# Exploring swaps in a minibinder for Pancreas/duodenum homeobox protein 1

The target is Pancreas/duodenum homeobox protein 1.

Target sequence: MVQKDFDNILTQEFLDELLPPERTDQFFDALYGDASEGAYDIRLEPISISGSRIVLAFNLLRRPDKCLVCSLTYGLPNVFSRHPLINIKGMVEKIKEAGIPAKKWRLGDTEENSPSLHVIPLYIDLD

Starting binder: SERERIYRRIAEELALQFRSFVRANGGKISDELLDDFDKFIEEYAGKHLSEKEIERFKRRYRRFR

All structures and effects on binding here are computed, not measured.

## Round 1: L to M at position 16, D to N at 36, R to E at 56

Binder L16 rests against target L31, D36 grazes target R82, and R56 has no lasting contact. What does replacing them do?

Prediction: Binding is predicted to be much weaker, with no reliable pose to explain why. The starting design remains the running best, which changes only when a variant improves on it.

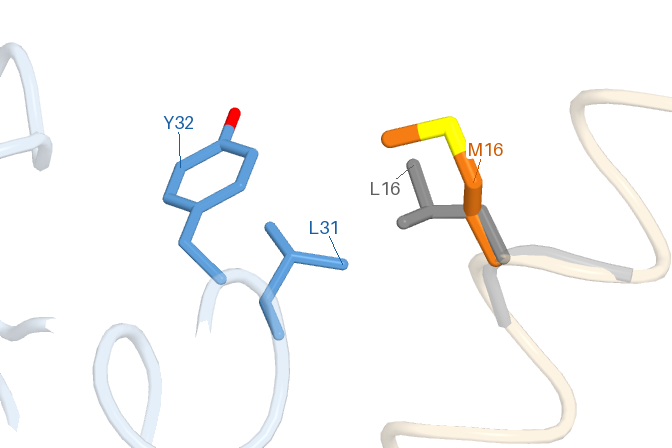
L to M at position 16, overlaid on the earlier pose, with the old side chain gray, the new orange, and target L31 and Y32 blue. Here and below, any dashes link polar atoms that lie close in one sampled model; the description keeps to bonds found in a majority of the models.

## Round 2: Q to Y at position 17, R to I at 23, D to L at 36

Binder Q17 touches target V79, R23 hydrogen-bonds to target A30's backbone, and D36 brushes target R82. How do greasier replacements fare?

Prediction: They are expected to reduce affinity sharply. Placement is uncertain, but isoleucine's side chain cannot hydrogen-bond, which may contribute.

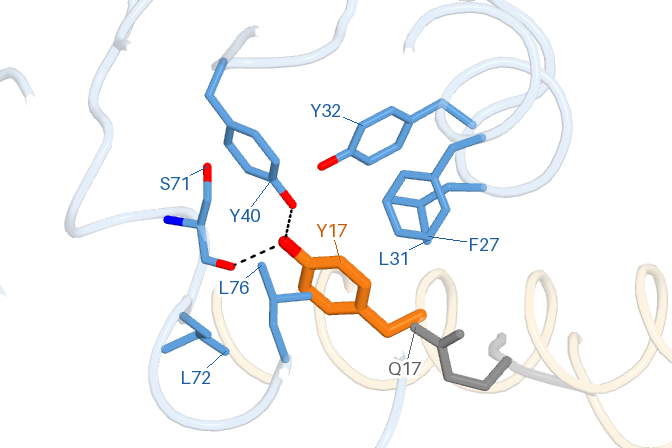
Q to Y at position 17, with target L31, Y32 and L76.

## Round 3: A to M at position 24, K to H at 39, E to Q at 43

Binder A24 meets target P84 and L85, while K39 presses against target R82 and E43 forms a salt bridge with it. What follows?

Prediction: Modelled binding weakens greatly, without a dependable pose. Added bulk at 24 or lost charge at 43 could be responsible.

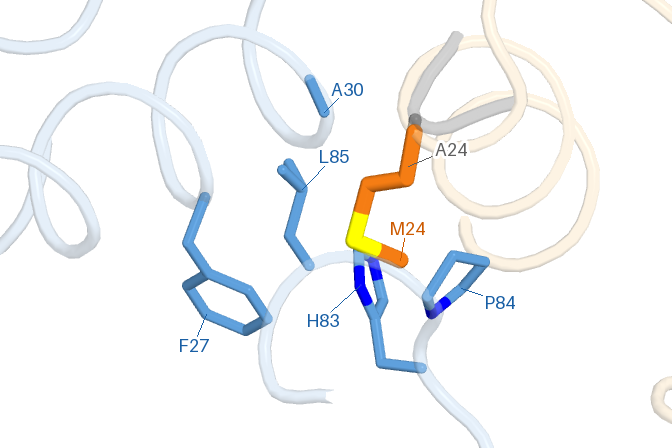
A to M at position 24, overlaid beside target P84 and L85.

## Round 4: D to N at position 36, K to A at 39, E to Y at 53

Binder D36 skims target R82, K39 puts positive charge beside that arginine, and E53 has no steady partner. Which way does binding move?

Prediction: The variant is predicted to bind more tightly and becomes the running best. N36 hydrogen-bonds to target R82's backbone and side chain, and both N36 and A39 lie against it. Those bonds and reduced repulsion plausibly help.

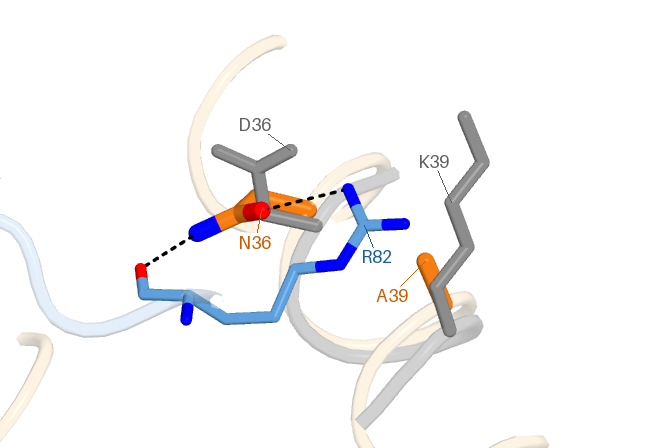
D to N at position 36 and K to A at 39, with target R82.

## Round 5: R to L at position 19

Binder R19 only brushes target A30 and L31. Does swapping it matter?

Prediction: The swap is predicted to be very harmful, leaving no reliable pose. Such light contacts do not explain the loss.

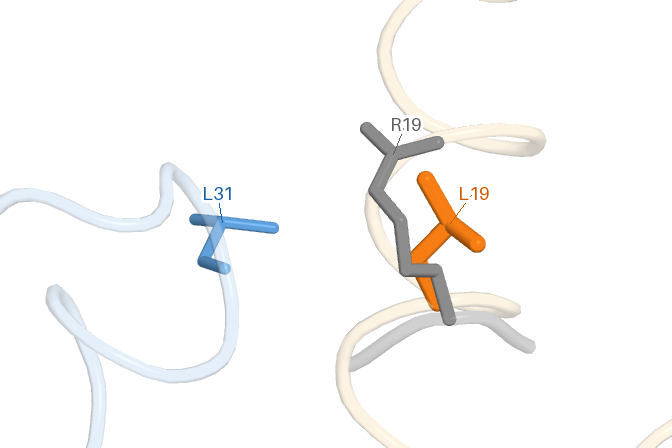
R to L at position 19, with target L31.

## Round 6: A to G at position 24

Binder A24, in the first helix, leans on target loop residues P84 and L85. What does removing its methyl group do?

Prediction: It is expected to enhance affinity, and G24 is kept. Glycine just grazes target A30 and H83 to L85. Binder S20 gains a backbone hydrogen bond with target H83, although N36 loses its bond to target R82's backbone and F40 its packing against that residue. Perhaps the helix settles closer to the loop.

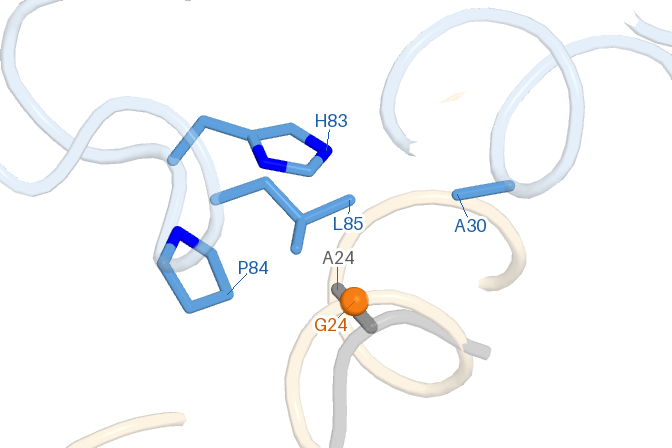
A to G at position 24, with target H83, P84 and L85.

## Round 7: S to D at position 30, E to D at 43, R to Q at 65

Binder E43, in the second helix, pairs with target R82, while loop residues S30 and R65 lack steady contacts. What is the effect?

Prediction: The swaps are predicted to boost binding greatly, and all carry forward. D43 keeps the salt bridge and touches target N78, while F40 regains target R82. The shorter acid may fit better, but its contribution is not isolated.

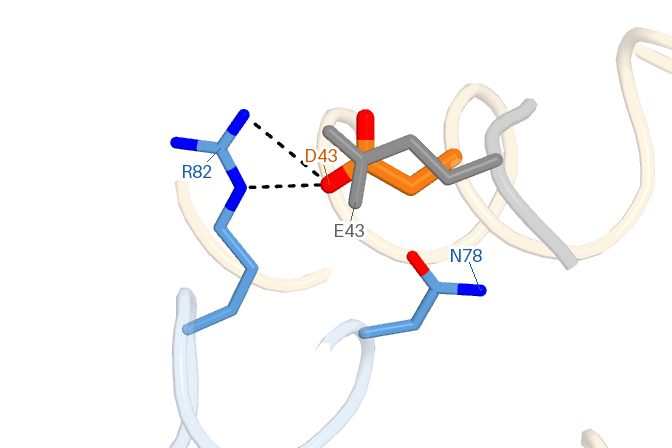
E to D at position 43, with target N78 and R82.

## Round 8: L to M at position 16, G to A at 24, D to E at 43

Binder L16 touches target L31, G24 skims the target's P84 loop, and D43 engages target N78 and R82. How do these swaps fare?

Prediction: Computed binding is far weaker. M16 retains target L31, A24 meets target P84 and L85, and E43 keeps only its salt bridge. N36 regains contacts with target R82, suggesting a return to the earlier, less favorable fit.

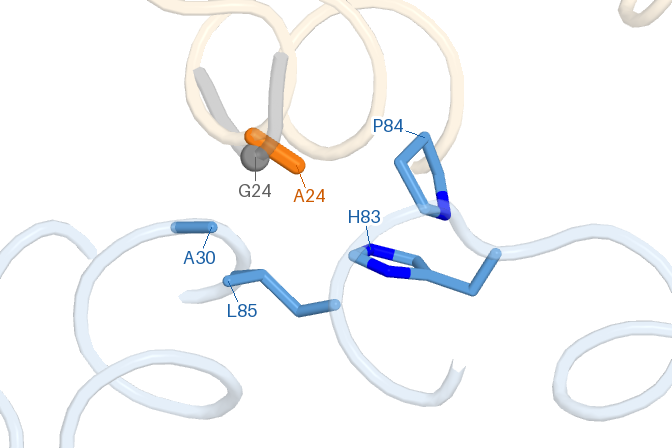
G to A at position 24, with target P84 and L85.

## Round 9: G to A at position 24, N to D at 36, D to E at 43

Binder G24 grazes the target's P84 loop, N36 brushes target R82, and D43 pairs with it. What does restoring the starting residues do?

Prediction: It is predicted to diminish binding severely, with no trustworthy pose. Undoing round 6 probably contributes.

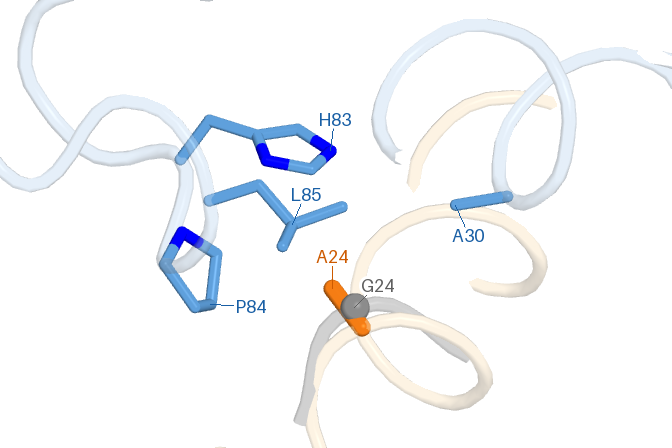
G to A at position 24, with target A30 and P84.

## Round 10: R to K at position 3, L to F at 16, D to E at 43

Binder R3 has no regular partner, L16 meets target L31, and D43 contacts target N78 and R82. What happens?

Prediction: The set is predicted to be harmless, but is not kept. F16 reaches target L31 and Y32, while E43 retains the salt bridge without touching target N78. A gain and a loss may cancel, or both may be small.

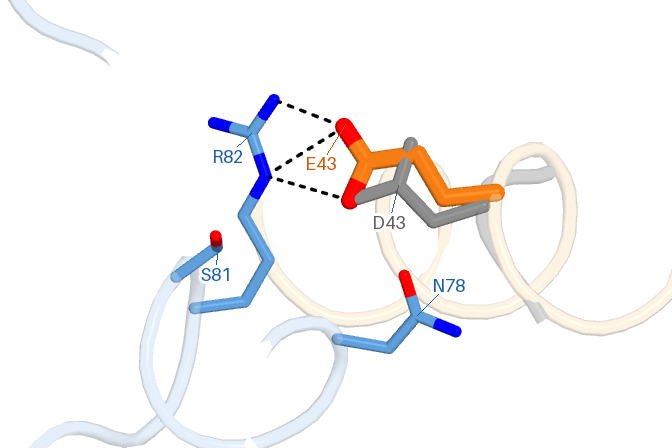
D to E at position 43, with target N78 and R82.

## Round 11: A to E at position 39, D to E at 43, E to K at 51

Binder A39 and D43 both contact target R82, while E51 has no stable contact. How does another acid near the arginine fare?

Prediction: The variant is predicted to bind more weakly. E39 touches target R82 without a salt bridge, and E43 keeps its bridge but loses target N78, which may account for the decline.

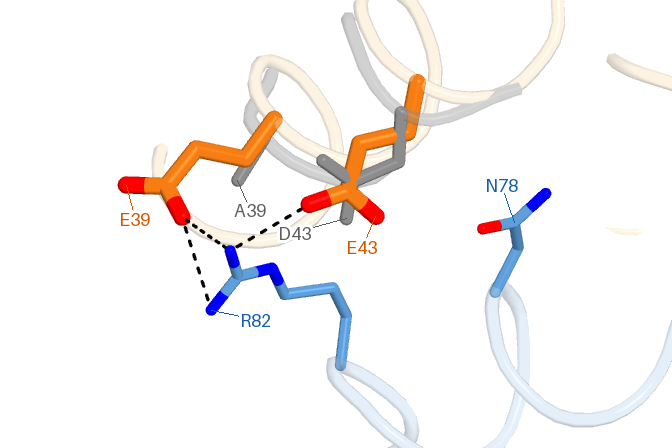
A to E at position 39 and D to E at 43, with target N78 and R82.

## Round 12: G to A at position 24, N to E at 36, Y to F at 53

Binder G24 skims the target's P84 loop, N36 grazes target R82, and Y53 lacks a steady partner. What results?

Prediction: Expected affinity falls steeply, and placement is uncertain. Given round 6, the restored methyl group is a suspect.

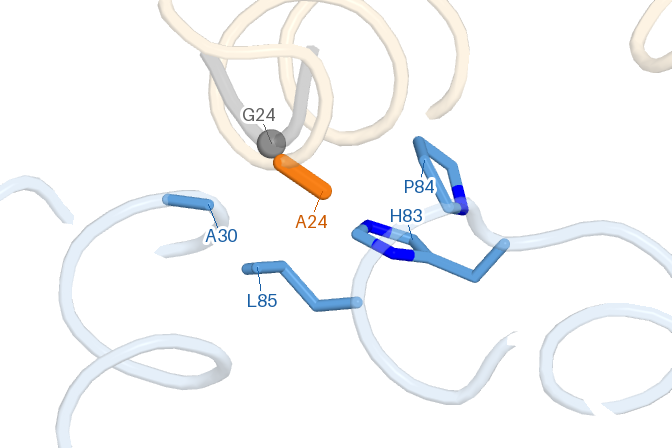
G to A at position 24, overlaid beside target H83 and P84.

## Round 13: S to Q at position 20, A to Q at 39, D to W at 43

Binder S20 touches target L31 and hydrogen-bonds to target H83, while A39 and D43 meet target R82. What do larger residues do?

Prediction: They are predicted to be highly harmful, and no clear pose emerges. Crowding and the lost salt bridge are plausible causes.

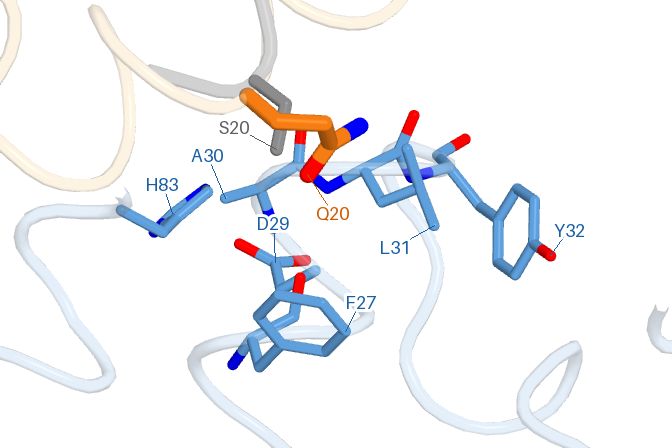
S to Q at position 20, overlaid beside target L31 and H83.

## Round 14: S to R at position 20, F to E at 21, D to N at 43

Binder S20 bonds to target H83, F21 covers target R82, H83 and P84, and D43 pairs with that arginine. How does binding respond?

Prediction: It is predicted to weaken drastically. Without a reliable pose, lost aromatic packing is only one possible explanation.

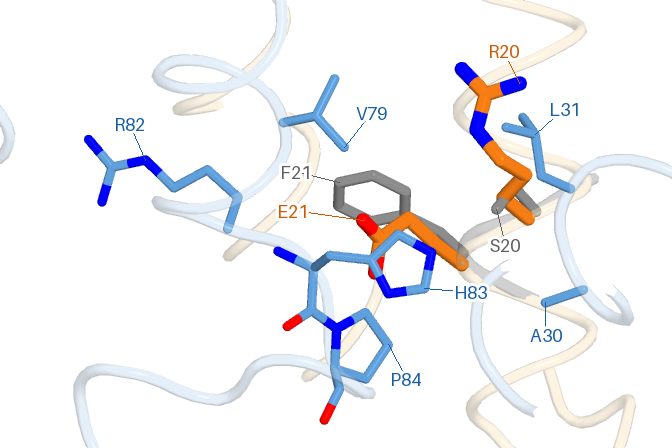
S to R at position 20 and F to E at 21, overlaid beside target R82 and H83.

## Round 15: Q to S at position 17, F to R at 21, F to V at 40

Binder Q17 meets target V79, F21 covers target R82 to P84, and F40 lies against target helix residues N78, V79 and R82. What is the outcome?

Prediction: The swaps are expected to reduce affinity greatly, leaving the pose unresolved. Removing both rings probably strips away nonpolar contact.

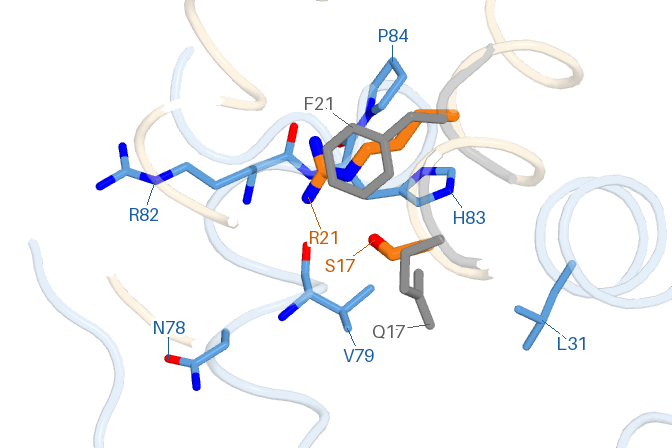
Q to S at position 17 and F to R at 21, overlaid beside target V79 and H83.

## Round 16: N to E at position 36

Binder N36 makes only glancing contact with target R82. What does glutamate bring?

Prediction: Modelled binding is about unchanged, so N36 stays. E36 forms a salt bridge with target R82, whose benefit may be offset by the cost of shedding water.

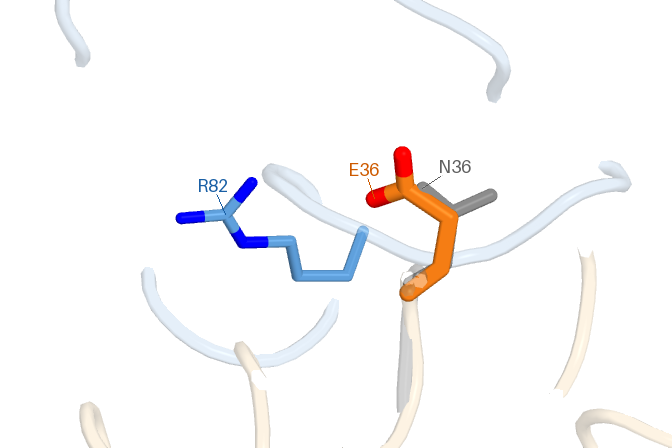
N to E at position 36, with target R82.

## Round 17: Q to R at position 17, N to I at 36, D to S at 43

Binder Q17 touches target V79, N36 skims target R82, and D43 pairs with it. How does this combination fare?

Prediction: It is predicted to bind far more weakly, with no settled pose. Serine's inability to form a salt bridge may contribute.

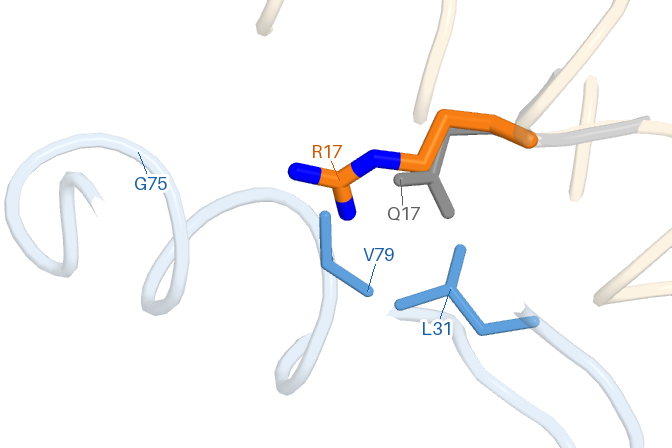
Q to R at position 17, overlaid beside target L31 and V79.

## Round 18: R to E at position 23

Binder R23 rests on target A30 and hydrogen-bonds to its backbone. What does reversing the charge do?

Prediction: It is predicted to diminish binding sharply. E23 still touches target A30 but loses the bond, and a new one from binder R19 to target L31's backbone does not compensate. Target A30's carbonyl likely needs a donor, which glutamate's side chain lacks.

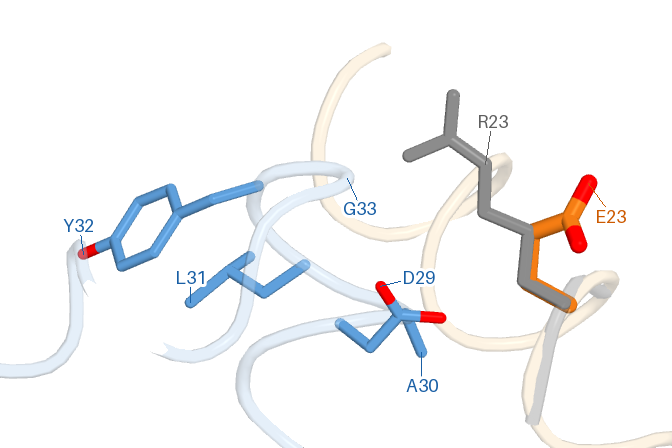
R to E at position 23, with target D29, A30 and L31.

## Round 19: Q to M at position 17, F to Q at 40, D to V at 43

Binder Q17 and F40 share target V79, while F40 and D43 share target N78 and R82. What follows from replacing them?

Prediction: Computed affinity drops heavily, without a dependable pose. Losing both the ring and the acid probably loosens the hold on this target helix.

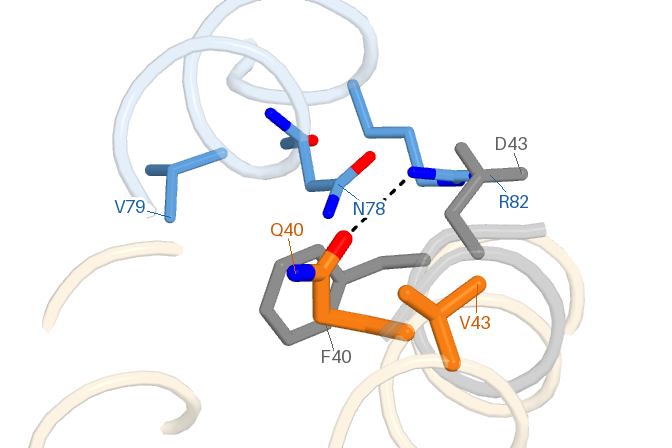
F to Q at position 40 and D to V at 43, overlaid beside target N78, V79 and R82.

## What this target wants from a binder

The best design overall combines the swaps of rounds 4, 6 and 7 and is predicted to bind far more tightly than the start.

Final binder: SERERIYRRIAEELALQFRSFVRGNGGKIDDELLDNFDAFIEDYAGKHLSEKYIERFKRRYRRFQ

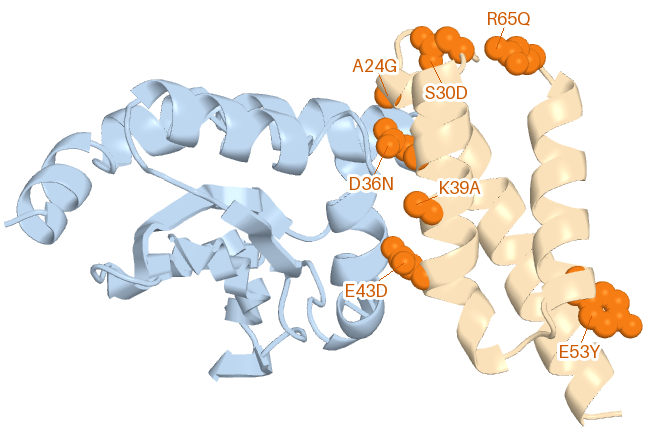
The final complex, with the target pale blue, the binder pale orange and changed side chains as orange spheres.

In the binder's first helix, the predictions favor a nonpolar residue at 16 against target L31, S20 bonded to target H83, R23 bonded to target A30's backbone, and glycine at 24. R19 also matters, for unclear reasons. Q17 and F21 cover target V79 and R82 to P84, though they, like L16 and S20, are only swapped in groups.

In the second helix, the predictions favor surrounding target R82 with small, neutral A39, aromatic F40 and an acid at 43, probably best as aspartate, again on grouped evidence. Position 36 accepts N or E.

The predictions argue most directly against leucine at 19, glutamate at 23 and alanine at 24. More tentatively, they disfavor bulk at 20, positive charge at 39, and removing either interface phenylalanine or the acid at 43.